Antibody recognition of a DUF2922 domain-containing protein

The target is a DUF2922 domain-containing protein, or possibly one domain of it. The binder is an antibody Fv with a heavy and a light chain.

Target sequence: MPTTKTLRLTFVTSDNKKASINVPEAAGDLEEVQVRDAMDKIANANVFERKGVDLYTKAQSAQYIERTTTSVFNDSKSM

Starting design: VH: QVQLVQSGAEVKKPGSSVKVSCKASGGTFSGYLIGWVRQAPGQGLEWMGVINPNNGSADYPQRFQGRVTITADESTATAYMELRSLRSDDTAVYYCARVPLLMILQPNGGYWGQGTLVTVSS VL: DIQMTQSPSSLSASVGDRVTITCRASDMSGFYFNWYQHKPGEAPKLLIYSASKLYTGVPSRFSGSGSGTDFTLTINNLQPEDFATYYCQQHFLIRSSFGGGTKVEIK

Here is the predicted structure of the unmutated complex.
Amino acid sequence: MPTTKTLRLTFVTSDNKKASINVPEAAGDLEEVQVRDAMDKIANANVFERKGVDLYTKAQSAQYIERTTTSVFNDSKSM
Amino acid sequence: QVQLVQSGAEVKKPGSSVKVSCKASGGTFSGYLIGWVRQAPGQGLEWMGVINPNNGSADYPQRFQGRVTITADESTATAYMELRSLRSDDTAVYYCARVPLLMILQPNGGYWGQGTLVTVSS
Amino acid sequence: DIQMTQSPSSLSASVGDRVTITCRASDMSGFYFNWYQHKPGEAPKLLIYSASKLYTGVPSRFSGSGSGTDFTLTINNLQPEDFATYYCQQHFLIRSSFGGGTKVEIK
Repeated sequence: MPTTKTLRLTFVTSDNKKASINVPEAAGDLEEVQVRDAMDKIANANVFERKGVDLYTKAQSAQYIERTTTSVFNDSKSM
Repeated sequence: QVQLVQSGAEVKKPGSSVKVSCKASGGTFSGYLIGWVRQAPGQGLEWMGVINPNNGSADYPQRFQGRVTITADESTATAYMELRSLRSDDTAVYYCARVPLLMILQPNGGYWGQGTLVTVSS
Repeated sequence: DIQMTQSPSSLSASVGDRVTITCRASDMSGFYFNWYQHKPGEAPKLLIYSASKLYTGVPSRFSGSGSGTDFTLTINNLQPEDFATYYCQQHFLIRSSFGGGTKVEIK
């Protein structure tokens, strides 16, 4: 049963919208303080911009996303 | 298991350019950065720059600004580093690396290519 | 740019020795501190990340310490496979720099 774990970091943009960084293969044992510190450092660095908008200006939320795919059937001939 | 496979060794004359490729197999560049590092004989490791392959945005240290161009082709999972106006002191082994945004978030996300020797001689 | 001053540039040691390598960063802002091992003909190998965290599969005789601008890599009970060049690195997002390296040679 394949399972993937991604940490999604959501920030407020400089034009007051939302932008996310998806961190695949994230460490599974991160604590809130570690994630907040990492997000604050990303925001303070302010090195990511698109079309005049700073994307990651203030941390808003973080969540782990775990995806489990359970096969019901697979008729693929590449087997 | 991710592997970064670089193009083969090259011999170049001063004043020419070189373009080294770095292809990911068994993995993805998505969610990572691609960095380039070189080591000249008898010298230390030297950071050359980085690209975000999802949007093509690249950044270079001042000493390489204007001489290096790093690009990526997401469809082939391949990154490229071009160094122009070659000098004999550009003789080095050039490495690509898949680089986490922050190591603490993805400690196992980093991988290195095998290295590409570029020799610049007249 | 953050400058990394690493010392010593080289040292000679025997199997079983305790070796200490230091690195000083010119600026604290916006960096994370790592240690790499590099042997001729191989890609660099991560040993320590975030100043003191041991990378997966790295022997516990390696340890890192320090904060602010001053950092130390320690190798206890030096083994034959530990004769290599060691680099400190600051790496934060798109910014990175390496120290000058410390070559650890057999005495």

The site combines a helix face (Q34, A38, K41, I42, A45), strand residues including I21 and V23, and loops around P24 to L30 and V47 to Y56. Numbering is sequential along each chain, and residues not marked heavy or light are the target's. All structures and binding effects here are computed, not measured. Each mutant is compared with the baseline, the best design up to that point.

1. Heavy Y32L is expected to be a much weaker binder. The tyrosine, in CDR-H1, rests against P24 and hydrogen-bonds to E25, whereas the mutant cannot be placed reliably. Leucine probably makes a poor substitute for a flat ring against proline.

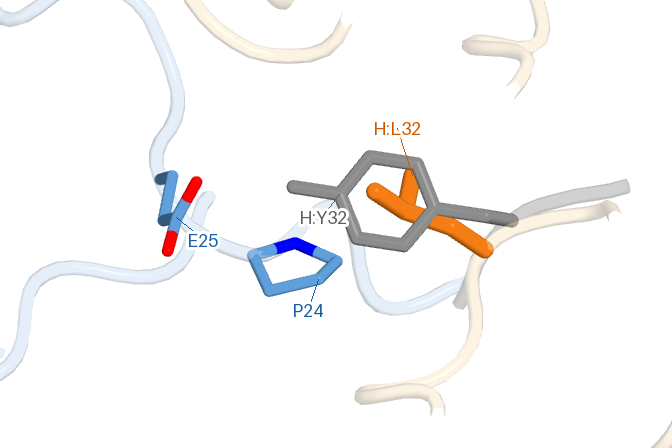
Heavy Y32L beside P24 and E25, with the old side chain gray, the new one orange and target residues blue. Each close-up shows one of several predicted models, with close polar atoms joined by dashes; the discussion ignores those that don't recur across predictions.

2. For heavy L105Y, the predicted effect is strongly negative. This CDR-H3 leucine lies against V23 and A38, and its backbone hydrogen-bonds to that of A27. The mutant's binding mode is uncertain, but tyrosine may be too long and polar for the space.

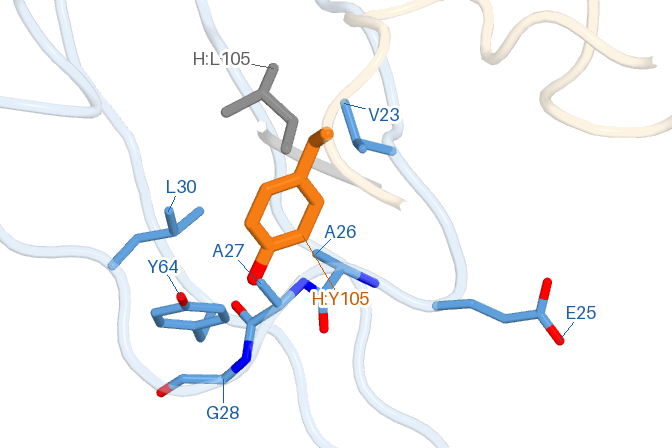
Heavy L105Y laid onto the baseline pose, near V23, A26, A27 and L30.

3. Heavy I104D is expected to be a weaker binder. The CDR-H3 isoleucine only grazes A27, L30 and Q34, and aspartate grazes L30 and K41 without forming a salt bridge. Heavy L105 trades V23 for L30, and light Y32 loses its packing on K41. A charge beside this largely nonpolar patch seems to unsettle neighbouring contacts.

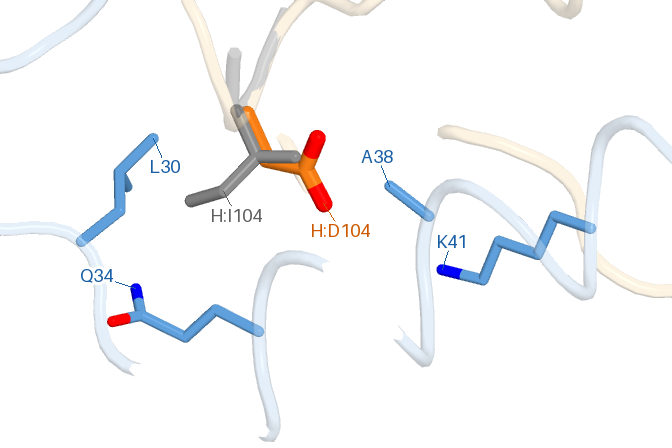
Heavy I104D with L30, Q34, A38 and K41.

4. With light I94L, predicted binding is essentially unchanged. The CDR-L3 isoleucine touches F48, while leucine finds no consistent partner, so that contact appears dispensable. The starting design remains the baseline.

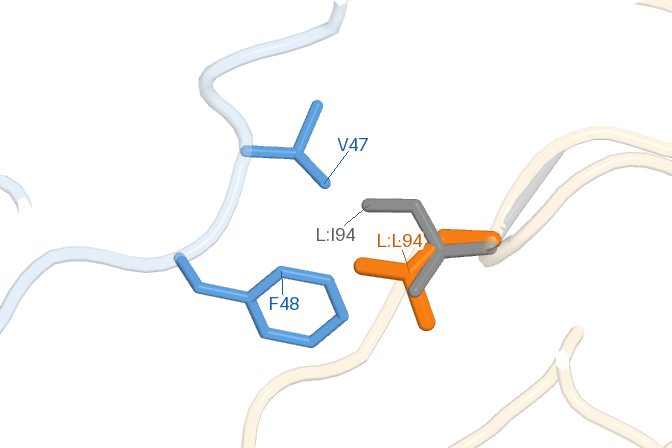
Light I94L near V47 and F48.

5. Heavy G31Q with heavy L105I has a strongly negative predicted effect. Heavy G31, in CDR-H1, sits at the fringe of N22 and P24, and no dependable structure emerges for the mutant complex. Glutamine may crowd that edge, or the earlier branch of isoleucine may fit poorly between V23 and A38; the pairing leaves the cause open.

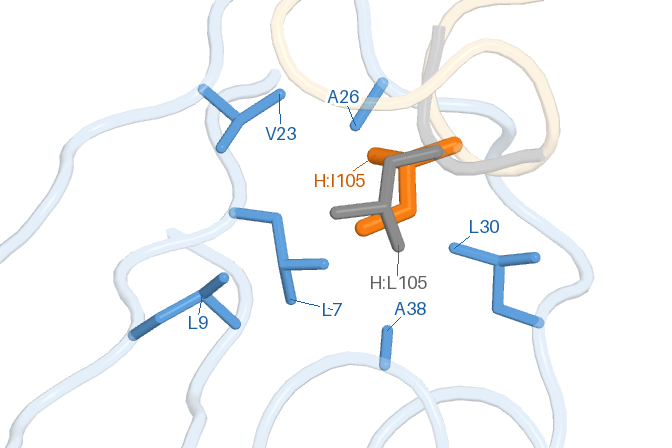
Heavy L105I among L7, L9, V23, A26, L30 and A38.

6. The mutant carrying heavy L102W and heavy L105F is expected to be a weaker binder. Heavy L102 covers A38 and I42, sharing A38 with heavy L105. The new arrangement is uncertain, though two aromatic rings plausibly overfill a surface that suits two leucines.

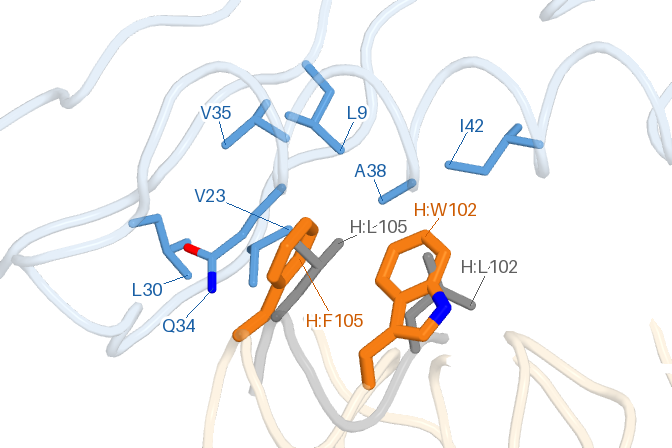
Heavy L105F and heavy L102W near V23, Q34, A38 and I42.

7. For heavy N55S with light F92L, the predicted effect is positive. Heavy position 55, in CDR-H2, makes no lasting contact before or after. In CDR-L3, leucine keeps the phenylalanine's contacts with K41 and A45 but gives up I42. The smaller side chain may sit more easily on the helix, but the contacts do not explain the gain or assign it to either substitution. Both enter the baseline.

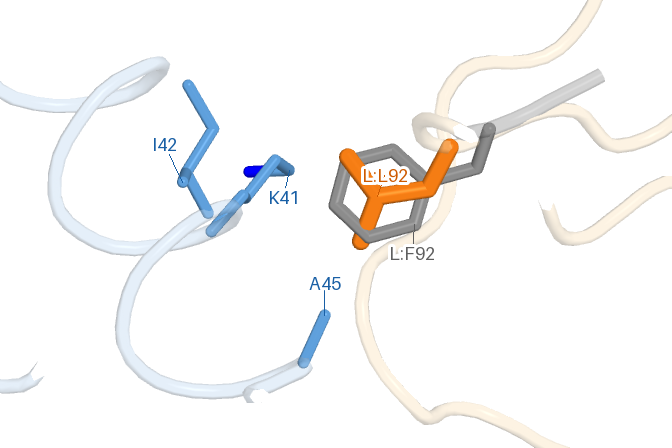
Light F92L against K41, I42 and A45.

8. Heavy Y32S is expected to be a far weaker binder. Serine holds neither P24 nor E25, and a new contact between heavy L101 and I21 does not compensate. A hydroxyl on so short a side chain apparently cannot replace the ring's reach and surface.

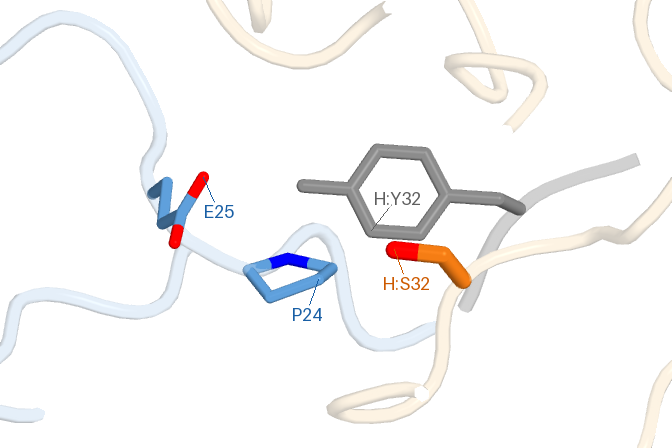
Heavy Y32S beside P24 and E25.

9. Combining heavy G31R and light Y32R gives a strongly negative predicted effect. In the baseline, light Y32 of CDR-L1 lies against K41 and hydrogen-bonds to D37 and the backbone of A38. The mutant has no reliable placement. Arginine could be repelled by K41 or cramped at the former glycine near P24.

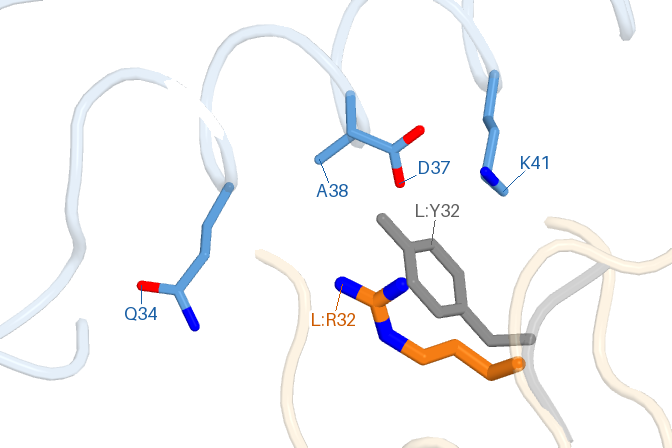
Light Y32R laid onto the baseline pose, with Q34, D37, A38 and K41.

10. Heavy I104L with light L92T is expected to be a much weaker binder. The new heavy leucine settles against L30 and Q34, heavy L33 reaches F48, and heavy L101 reaches I21 and F48. However, threonine lets go of K41 and A45, and light Y32 loses both hydrogen bonds and its packing. The light chain's lost hold on the helix probably outweighs the gains, although neither substitution is tested alone.

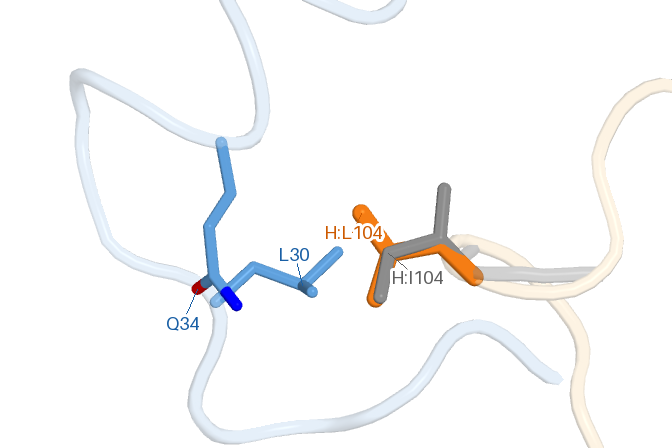
Heavy I104L against L30 and Q34.

11. The predicted effect of light Y32F is negative. The ring stays on K41, but without the hydroxyl the bonds to D37 and A38 disappear. Light F31 picks up A38 and K41, while heavy P107 leaves A27 and light L93 leaves I42. The hydroxyl seems to help position the antibody on the helix.

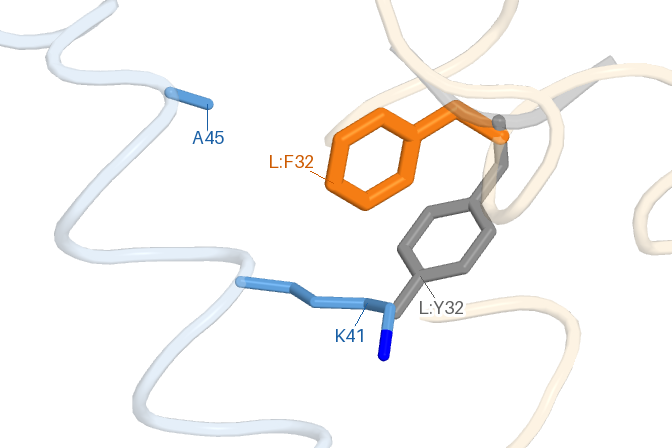
Light Y32F near K41 and A45, with the baseline binder laid onto the mutant pose.

12. Heavy S57W with light G30W leaves predicted binding about the same. Both original residues are marginal to the interface. The heavy tryptophan, in CDR-H2, spreads over F48, E49 and R50, and the light one, in CDR-L1, over K41, N44 and A45. Further contacts form with V23 and F48, but heavy L105 leaves A38. Added coverage at the rim may be offset by this central loss, and neither substitution is kept.

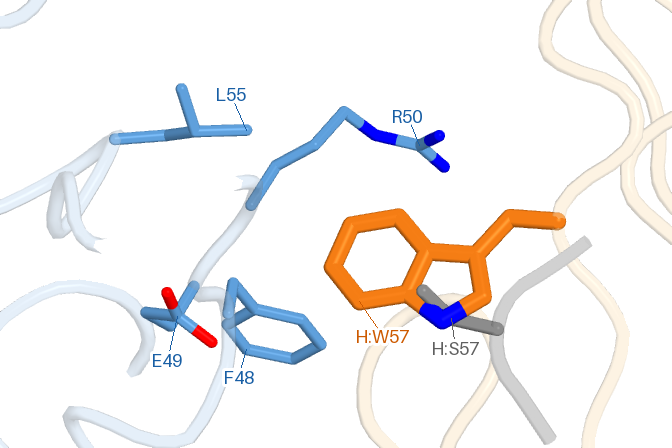
Heavy S57W with F48, E49, R50 and L55.

13. For heavy R98H with heavy Q106Y, a far weaker binder is expected. In the baseline CDR-H3, arginine forms a salt bridge with E25, while glutamine touches V23 and hydrogen-bonds to the backbone of P24. The mutant's geometry is unresolved. Histidine is shorter and mostly neutral, and tyrosine lacks the amide, so either could break a polar anchor.

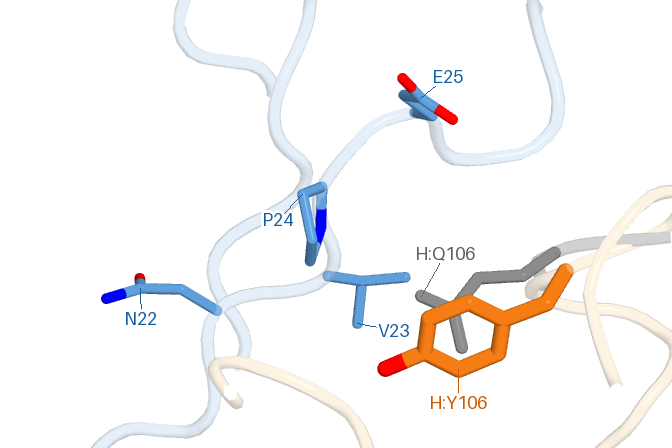
Heavy Q106Y near N22, V23, P24 and E25.

14. Heavy Y32F with light I94L has a positive predicted effect. Phenylalanine gives up the hydrogen bond to E25 but lies against both P24 and E25, while light L94 again loses steady contact with F48. Since light I94L alone was neutral on an earlier baseline, the heavy substitution is the likelier cause. Together with the leucine and serine mutants, this suggests that the ring matters here, not the hydroxyl. Both substitutions are carried forward.

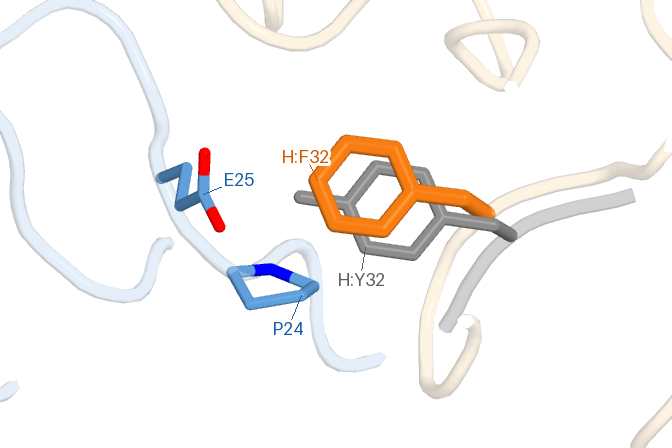
Heavy Y32F against P24 and E25.

15. Heavy G31L with light Y32I is expected to be a much weaker binder. The glycine skims P24, and the tyrosine bonds to D37 and rests on K41; the mutant yields no trustworthy pose. Isoleucine supplies neither ring nor hydroxyl, and leucine may crowd P24, but their effects cannot be separated.

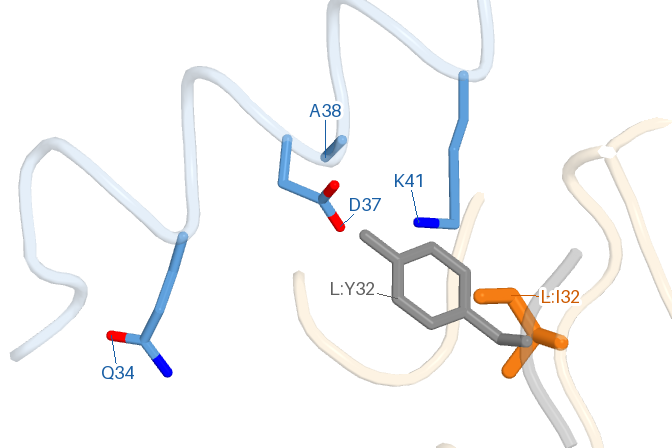
Light Y32I with Q34, D37, A38 and K41.

16. For heavy N52F, the predicted effect is positive. The CDR-H2 asparagine has no stable partner, whereas phenylalanine nestles against I21, F48 and Y56. Heavy N54 and heavy S55 gain backbone hydrogen bonds to R50, and heavy S55 also meets F48, although heavy L105 leaves V23. Filling this hydrophobic patch appears to draw the whole loop onto the target. The substitution is kept.

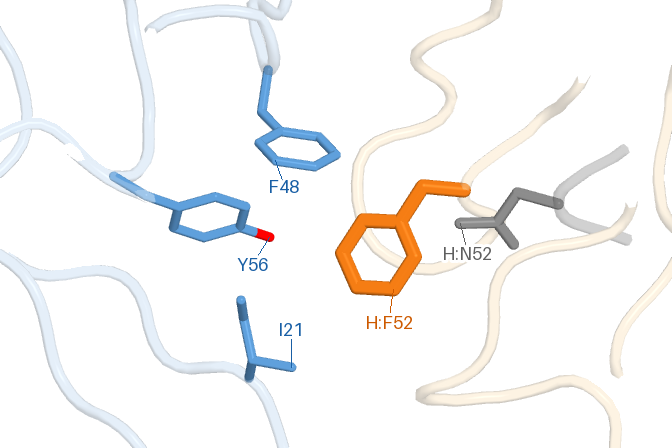
Heavy N52F against I21, F48 and Y56.

This last mutant is the best overall, carrying heavy Y32F, N52F and N55S with light F92L and I94L. Its interface is modelled with confidence, and it is expected to be a much stronger binder than the starting design.

Final design: VH: QVQLVQSGAEVKKPGSSVKVSCKASGGTFSGFLIGWVRQAPGQGLEWMGVIFPNSGSADYPQRFQGRVTITADESTATAYMELRSLRSDDTAVYYCARVPLLMILQPNGGYWGQGTLVTVSS VL: DIQMTQSPSSLSASVGDRVTITCRASDMSGFYFNWYQHKPGEAPKLLIYSASKLYTGVPSRFSGSGSGTDFTLTINNLQPEDFATYYCQQHLLLRSSFGGGTKVEIK

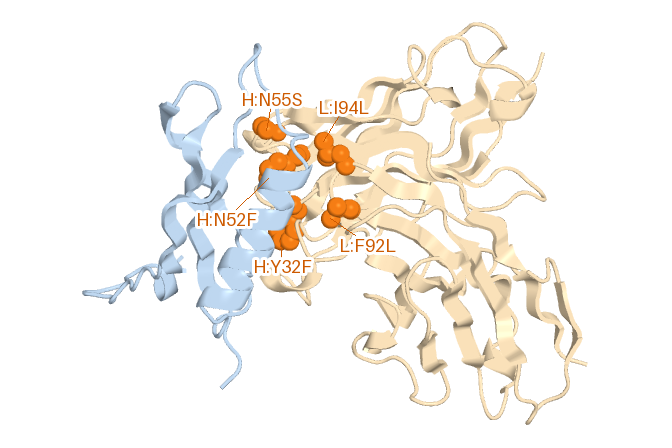
The final complex, with the target pale blue, the binder pale orange and side chains that differ from the start as orange spheres.

For this target, the predictions favor phenylalanine at heavy 32, against P24 and E25, and at heavy 52, against I21, F48 and Y56. They favor leucines at heavy 102 and 105 along the helix, with heavy R98 and Q106 as polar partners for E25 and the P24 backbone. Light 32 does best as tyrosine beside K41, although its hydrogen bonds are not evident in the final model. Leucine suits light 92, and leucines at light 93 and 94 end up against F48.

The predictions disfavor removing the ring at either position 32, placing aromatics at heavy 105, or putting an acid at heavy 104. Larger residues at heavy 31 and threonine at light 92 are also suspect, though tested only in pairs. Extra bulk at the rim brings no predicted gain, while a ring that fills an unused hydrophobic patch does.